The starting design is a 65-residue minibinder that rests its first two helices and the following loop against a helical surface of an ANTAR domain-containing protein from Actinomycetes.

Starting design: PPSYREKMQSVMEILSRDPEAGRIFIRLQYESPSNKDFVRRLSRRLSRIKTPRAREALRILRELQ

Target: MADTATIGILQERAVRHGETLSEQLQTALNSRVTIEQAKGVLAVTGGLSMNDAFTALRAYARSHNLMLGNVARALAERKLDPALLLPRRDHTS

Predicted structure:
């Protein structure tokens, strides 16, 4: 389940592909747990605030045409290197 | 007292029969930076929806705050 857009558009894609509203609600609720876990990984690994971790997570999902929940799951399961989502400090003044 | 997850399951079941409120639930799950922020934002949005289902879900959400 991949999508390039905002969280709302990602869930609307699932609706367009035949998921019921009830299924979408359950997916969103389950994804929240995983998203919180992924935020924690990014915050610890990169020294980010939880808000910045959330921003980084969303930015990666959007730029890679991926579902936010799937990116979060990959981070939580150690299948995606959190460094790929972190801002590059050596590029800033 | 019932856990956060049990209460959220109840809210979800109620809102599954209210497409307007259900879409708000879904949007805020992904837009809110934290669970605490989600509960606050959803409660605010549901207080402005005048359906019986939105009112019942709001009652449950107040138990989390």
């Amino acid at each position: 389940m991949a999508d390039t857009a905002t969280i709302g558009i990602l869930q609307e894609r699932a609706v367009r592909h035949g998921e019921t509203l009830s299924e979408q609600l359950q997916t969103a609720l389950n994804s929240r747990v995983t998203i919180e876990q992924a935020k924690g990984v990014l915050a610890v690994t990169g020294g980010l605030s939880m808000n910045d971790a959330f921003t980084a997570l969303r930015a990666y999902a959007r730029s890679h045409n991926l579902m936010l929940g799937n990116v979060a799951r990959a981070l939580a399961e150690r299948k995606l290197d959190p460094a790929l989502l972190l801002p590059r400090r050596d590029h800033t003044s | 007292p019932p856990s956060y997850r049990e209460k959220m399951q109840s809210v979800m079941e109620i809102l599954s029969r209210d497409p307007e409120a259900g879409r708000i639930f879904i949007r805020l799950q992904y837009e809110s930076p934290s669970n605490k922020d989600f509960v606050r934002r959803l409660s605010r949005r549901l207080s402005r929806i005048k359906t019986p289902r939105a009112r019942e879900a709001l009652r449950i959400l107040r138990e989390l705050q």

Binder Met8, Met12, Phe25 and Ile26 cover a nonpolar strip formed by target Leu25, Ala28 and Leu29. Binder Tyr30 sits against target Ser31, while binder Gln29, Ser32, Pro33 and Asn35 gather around target Arg32. All structures and outcomes here are computed rather than measured, and real binding may differ.

Each candidate makes substitutions in the template, the best binder so far.

## Candidate 1

Binder Leu15 grazes target Leu21 and Leu25, and binder Glu31 grazes target Phe54. Are Leu15→Phe and Glu31→Gln cause for concern?

Result: Yes, predicted binding is far worse. Phe15 settles against target Leu25, and Gln31 stays peripheral. These contacts do not explain the loss.

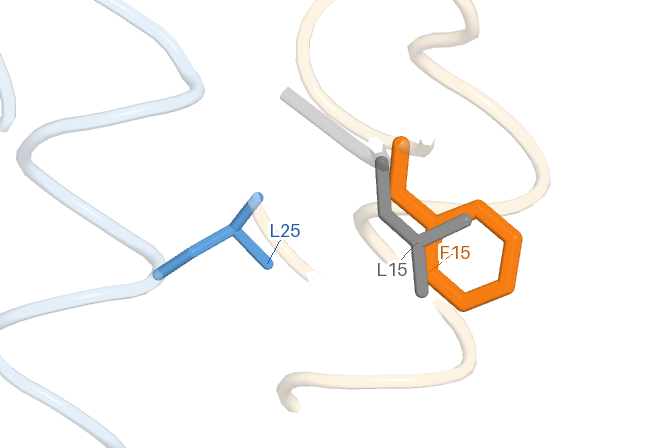
Leu15→Phe beside target Leu25, with the old side chain gray, the new one orange and the target blue. Dashes in these pictures mark polar contacts in a single prediction; the discussion ignores those that don't recur across predictions.

## Candidate 2

Binder Tyr30 touches target Ala28, Ile35 and Leu68 and hydrogen-bonds to target Ser31; binder Ser32 has a backbone hydrogen bond with target Arg32. Do Tyr30→His and Ser32→Ala improve affinity?

Result: No, predicted affinity drops. Ala32 keeps the backbone bond, but His30 loses the tyrosine's packing and hydrogen bond, probably because the smaller ring fits the site poorly.

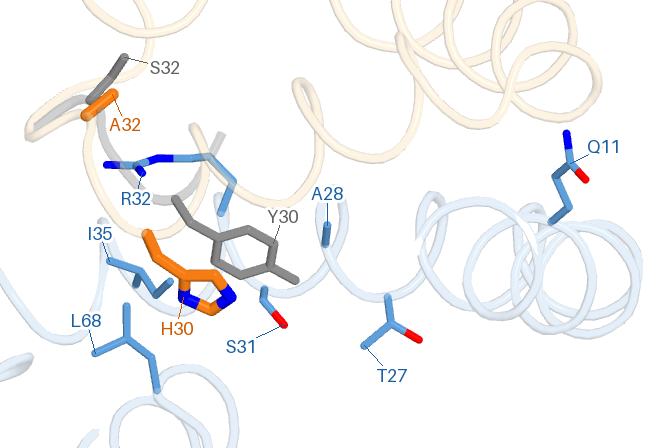
Tyr30→His and Ser32→Ala with target Ala28, Ser31, Arg32, Ile35 and Leu68.

## Candidate 3

Would Tyr30→Phe and Ser34→Trp loosen the binder's hold? Tyr30 bonds to target Ser31, while Ser34 only brushes target Arg32, Glu36 and Lys39.

Result: Yes, the modelled hold loosens greatly. No reliable pose emerges, so the missing hydroxyl and the added loop bulk both remain possible causes.

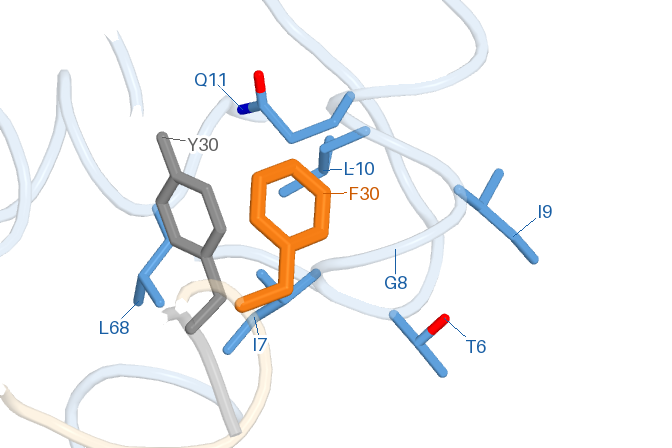
Tyr30→Phe overlaid on the template's pose, with target Ile7, Gln11 and Leu68.

## Candidate 4

Binder Arg5 lightly touches target Asn30 and Val33, and binder Leu28 has no consistent target contact. Would Arg5→Val and Leu28→Asp make binding worse or better?

Result: Worse, by prediction. Neither new residue engages the target. Valine and aspartate both suit helices less well, which may unsettle the binder's fold.

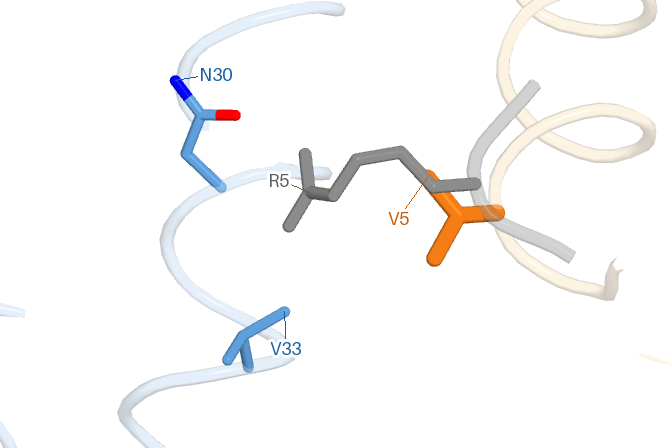
Arg5→Val with target Asn30 and Val33.

## Candidate 5

Binder Met8 rests on target Leu29, and binder Ser16 on target Ser22. Would the Met8→Val, Ser16→Leu variant bind better or worse than the template?

Result: It is predicted to bind worse. Both contacts survive and Leu16 also reaches target Leu25, so the contacts leave the decline unexplained.

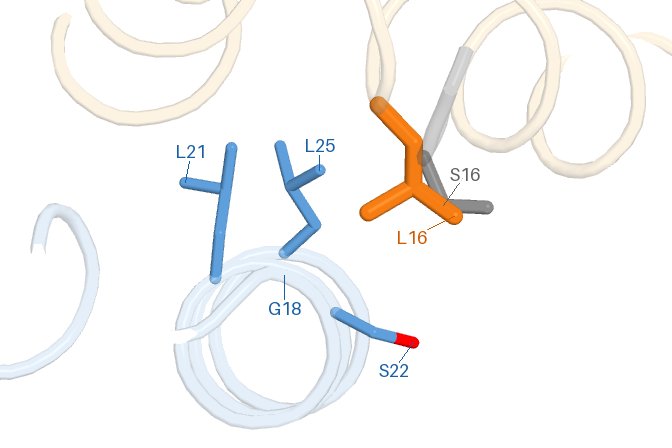
Ser16→Leu with target Leu21, Ser22 and Leu25.

## Candidate 6

Binder Met12 lies against target Leu25 and Gln26; binder Arg27 makes no lasting target contact. Do Met12→Val and Arg27→Ala give a stronger binder, a weaker one or no change?

Result: A stronger predicted binder, which becomes the template. Val12 touches target Leu25 and Leu29, and binder Phe25 now reaches that Leu29 too. The compact valine may let the nonpolar surfaces fit more closely, though Ala27 could also contribute.

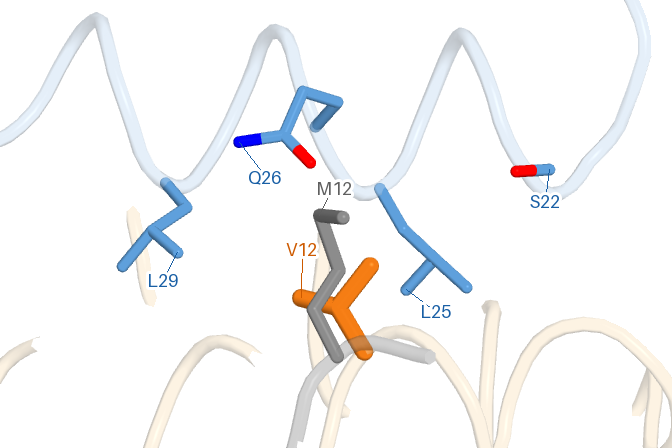
Met12→Val with target Leu25, Gln26 and Leu29.

## Candidate 7

Binder Ile26 covers target Gln24, Leu25 and Ala28, while binder Tyr30 fills the site around target Ser31. Should Ile26→Met and Tyr30→Glu worry a designer?

Result: Yes, binding is predicted to worsen sharply. Met26 keeps the same partners, but Glu30 retains only target Leu68. A carboxylate probably suits this largely nonpolar site poorly.

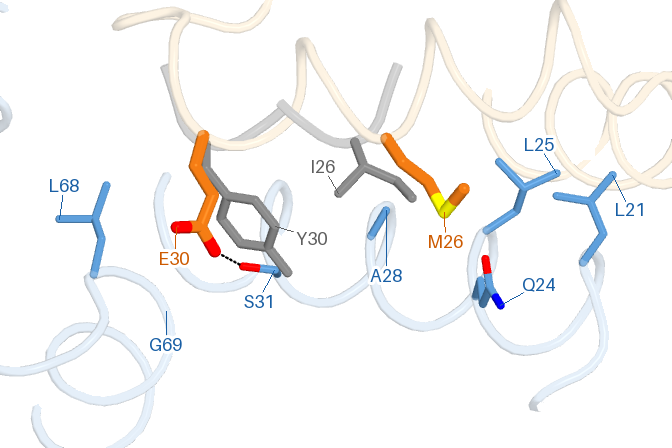
Ile26→Met and Tyr30→Glu with target Gln24, Leu25, Ala28, Ser31 and Leu68.

## Candidate 8

Binder Val12 and Phe25 both press on target Leu25 and Leu29. Do Val12→His and Phe25→Trp raise affinity?

Result: No, computed affinity falls steeply, and the binder cannot be placed with confidence. The larger side chains may overcrowd their shared patch.

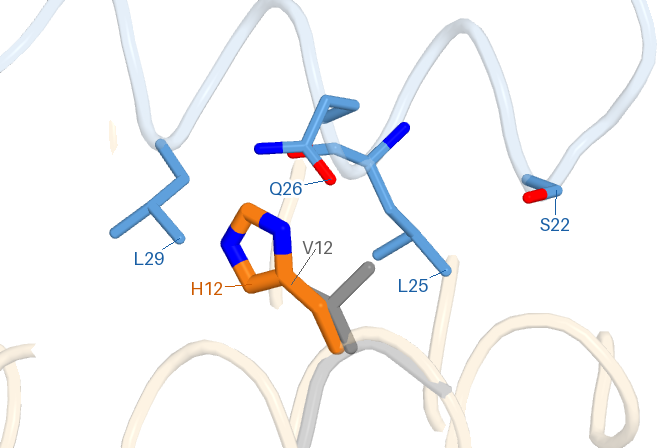
Val12→His overlaid on the template's pose, with target Leu25, Gln26 and Leu29.

## Candidate 9

Binder Gln29 contacts target Ala28 and Arg32, and its neighbour Tyr30 bonds to target Ser31. Would you expect Gln29→Asn and Tyr30→Leu to loosen the hold?

Result: Yes, the predicted hold loosens. Asn29 adds hydrogen bonds to target Ser31 and Arg32, but Leu30 finds no stable partner. The new bonds apparently cannot replace the tyrosine's contacts.

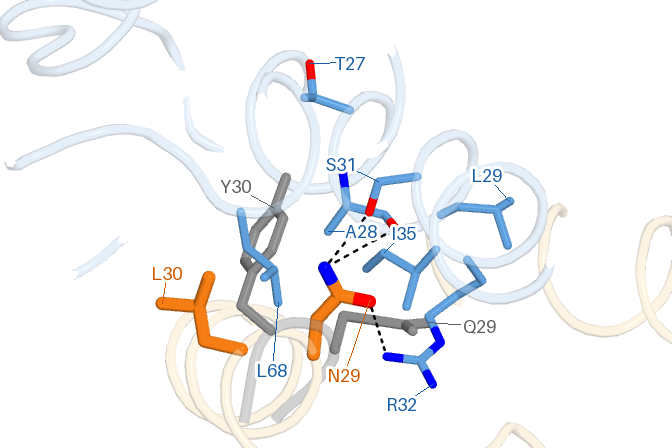
Gln29→Asn and Tyr30→Leu with target Ala28, Ser31, Arg32 and Ile35.

## Candidate 10

Binder Ser32 and Pro33 make backbone hydrogen bonds with target Arg32, and the proline also meets target Lys39 and Phe54. Would Ser32→Glu and Pro33→Trp make binding worse or better?

Result: Much worse, as modelled. Glu32 now lies against target Phe54 but loses its backbone bond, and Trp33 loses target Lys39 and Phe54. Helix 2 also sheds contacts, suggesting that the bulkier loop shifts the binder.

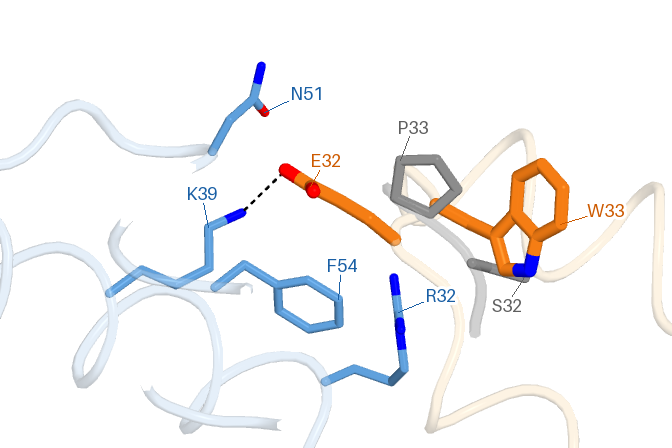
Ser32→Glu and Pro33→Trp with target Arg32, Lys39 and Phe54, the template overlaid on the new pose.

## Candidate 11

Binder Leu15 skims target Leu21 and Leu25; binder Phe25 sits on target Leu25 and Leu29. How would the Leu15→Met, Phe25→Tyr variant compare with the template?

Result: Its predicted binding is far worse. Met15 remains marginal, while Tyr25 trades target Leu29 for Ala28. A hydroxyl may be unwelcome on this nonpolar strip, though either substitution could be responsible.

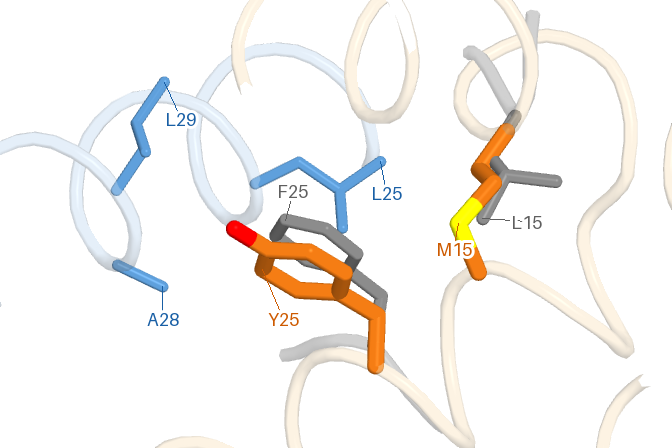
Leu15→Met and Phe25→Tyr with target Leu25, Ala28 and Leu29.

## Candidate 12

Binder Met8 touches target Leu29, and binder Tyr30 bonds to target Ser31. Where does Met8→Ile with Tyr30→Phe belong: stronger, weaker or unchanged?

Result: Far weaker, by prediction. Ile8 keeps its contact, but Phe30 merely brushes target Phe54, Arg58 and Leu68. The tyrosine's hydroxyl may be what seats the ring, although its removal is never tested alone.

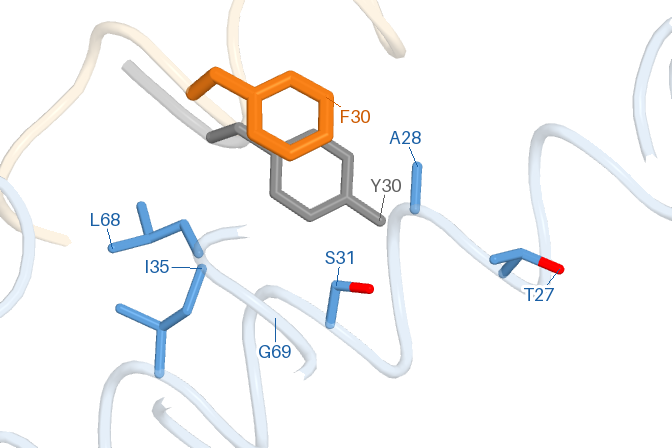
Tyr30→Phe with target Ala28, Ser31, Ile35 and Leu68.

## Candidate 13

Binder Leu15 and Gly22 both make faint contact with target Leu21 and Leu25. Is there reason to worry about Leu15→Tyr and Gly22→Lys?

Result: Yes, expected binding is much poorer, with no dependable pose. Larger side chains may not fit where these helices meet the target.

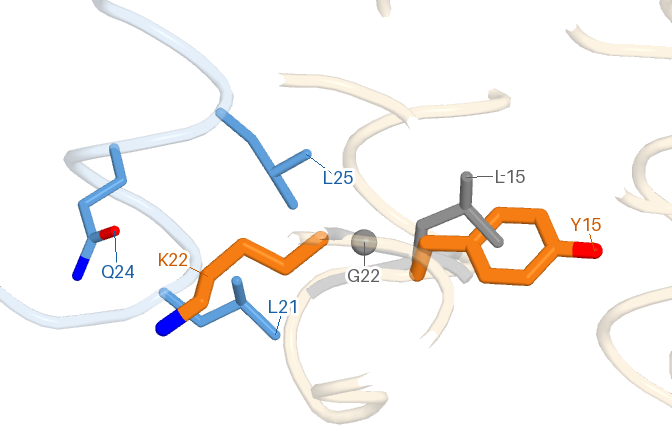
Leu15→Tyr and Gly22→Lys overlaid on the template's pose, with target Leu21, Gln24 and Leu25.

## Candidate 14

Binder Glu31 grazes target Phe54 and Arg58; binder Pro33 engages target Arg32, Lys39 and Phe54. Do Glu31→Trp and Pro33→Asn improve affinity?

Result: No, predicted affinity drops. Trp31 reaches target Arg62, but Asn33 loses the backbone bond to target Arg32. Proline's rigidity may help to shape this loop.

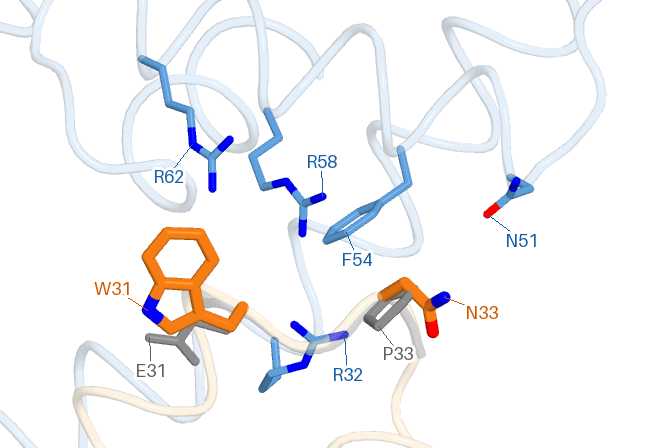
Glu31→Trp and Pro33→Asn with target Arg32, Phe54, Arg58 and Arg62.

## Candidate 15

Binder Met8 rests on target Leu29, while binder Lys36 has no regular target partner. Would Met8→Gln and Lys36→Ala loosen the hold?

Result: No, the modelled hold tightens, and both substitutions join the template. Gln8 still touches target Leu29 and Ala36 stays unengaged, so their contacts do not explain the gain. Alanine might steady helix 3.

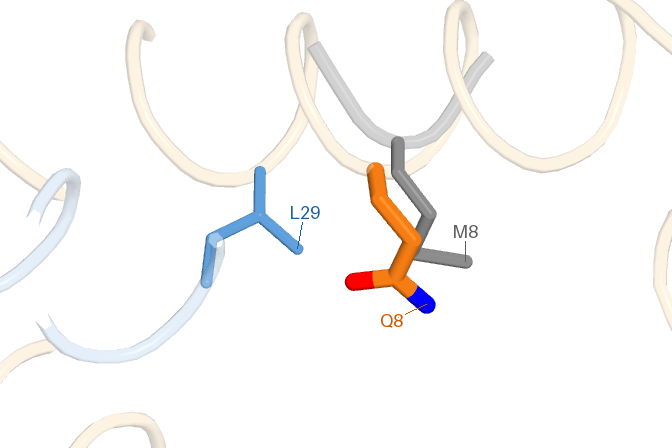
Met8→Gln with target Leu29.

## Candidate 16

Binder Glu31 now has a backbone hydrogen bond with target Arg58, and binder Pro33 still engages target Arg32, Lys39 and Phe54. Would Glu31→His and Pro33→Asn make binding worse or better?

Result: Far worse, as computed. His31 loses the bond to target Arg58, and Asn33 keeps only target Lys39. The loop region probably sits less securely.

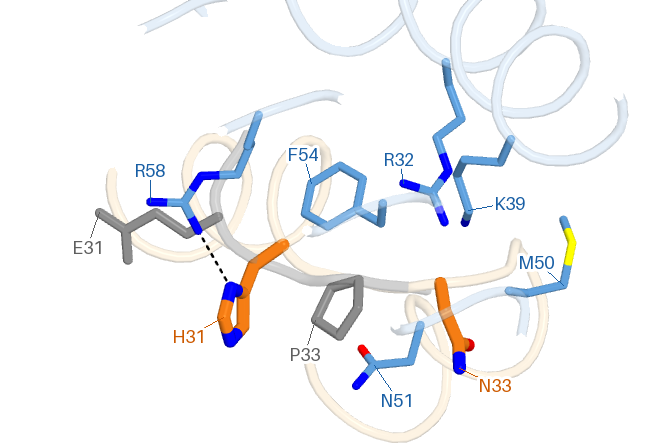
Glu31→His and Pro33→Asn with target Arg32, Lys39, Phe54 and Arg58.

## Candidate 17

Binder Asn35, in helix 3, hydrogen-bonds to target Arg32; binder Arg53, in helix 4, lacks a steady target partner. Would the Asn35→Pro, Arg53→Tyr variant bind better or worse than the template?

Result: Better, by prediction, and both substitutions are kept. Pro35 rests against target Glu36, and Tyr53 stays off the interface. Target Arg32 gains a hydrogen bond with binder Gln29 but loses its bond with binder Pro33. Proline may stiffen the start of helix 3, though its contribution is not isolated.

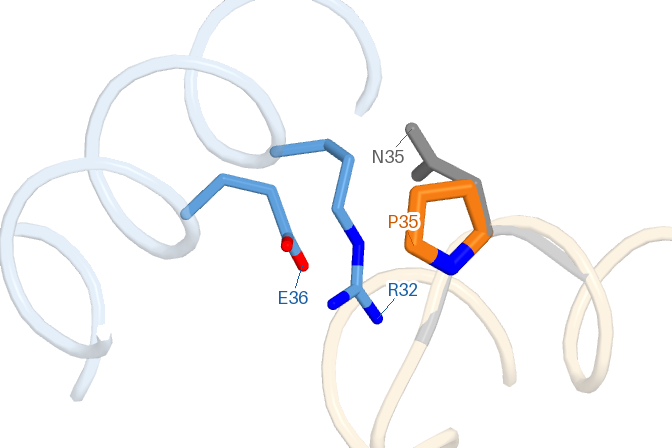
Asn35→Pro with target Arg32 and Glu36.

## Candidate 18

Binder Leu15 brushes target Leu21 and Leu25, as binder Ser34 does target Arg32, Glu36 and Lys39. Do Leu15→Ile and Ser34→Val make the binder stronger, weaker or no different?

Result: Far weaker in the prediction, with no trustworthy pose. Both new side chains branch close to the backbone, which might strain the helix or the loop.

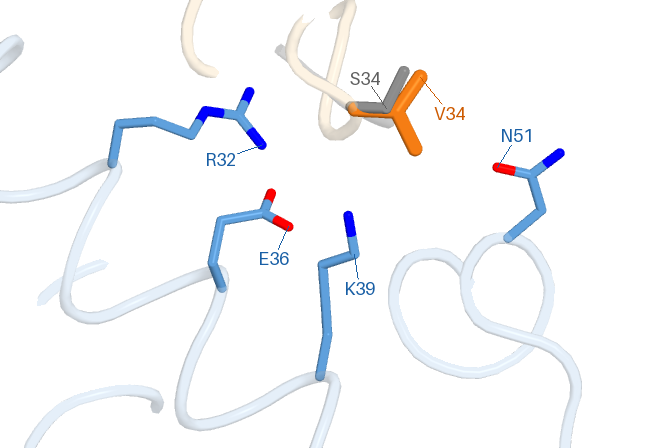
Ser34→Val overlaid on the template's pose, with target Arg32, Glu36 and Lys39.

## What the predictions favor

The best design is candidate 17: PPSYREKQQSVVEILSRDPEAGRIFIALQYESPSPADFVRRLSRRLSRIKTPYAREALRILRELQ

It carries Met8→Gln, Met12→Val, Arg27→Ala, Asn35→Pro, Lys36→Ala and Arg53→Tyr. Its interface is confidently modelled, and it is predicted to bind far better than the starting design.

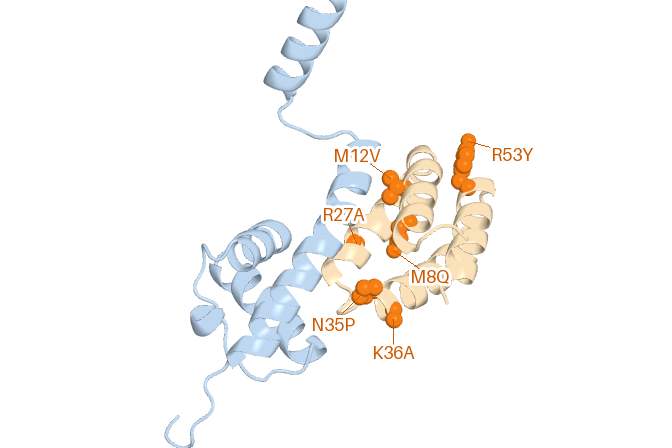
The final complex, with the target pale blue, the binder pale orange and the side chains that differ from the start as orange spheres.

The predictions favor snug nonpolar side chains, binder Val12, Phe25 and Ile26, over target Leu25, Ala28 and Leu29, with polar Gln8 alongside. At binder position 30 they favor tyrosine, which offers both a ring for packing and a hydrogen bond to target Ser31. Binder Gln29 and backbone bonds at positions 31 to 33 engage target Arg32, Lys39 and Arg58, while rigid binder Pro33 and Pro35 rest on target Phe54 and Glu36.

Because the substitutions come in pairs, single-position lessons remain inferences. Still, the predictions argue against replacing binder Tyr30, Pro33 or even the lightly engaged Leu15, and against adding bulk to the binder at positions 12, 22 and 25 or in its loop.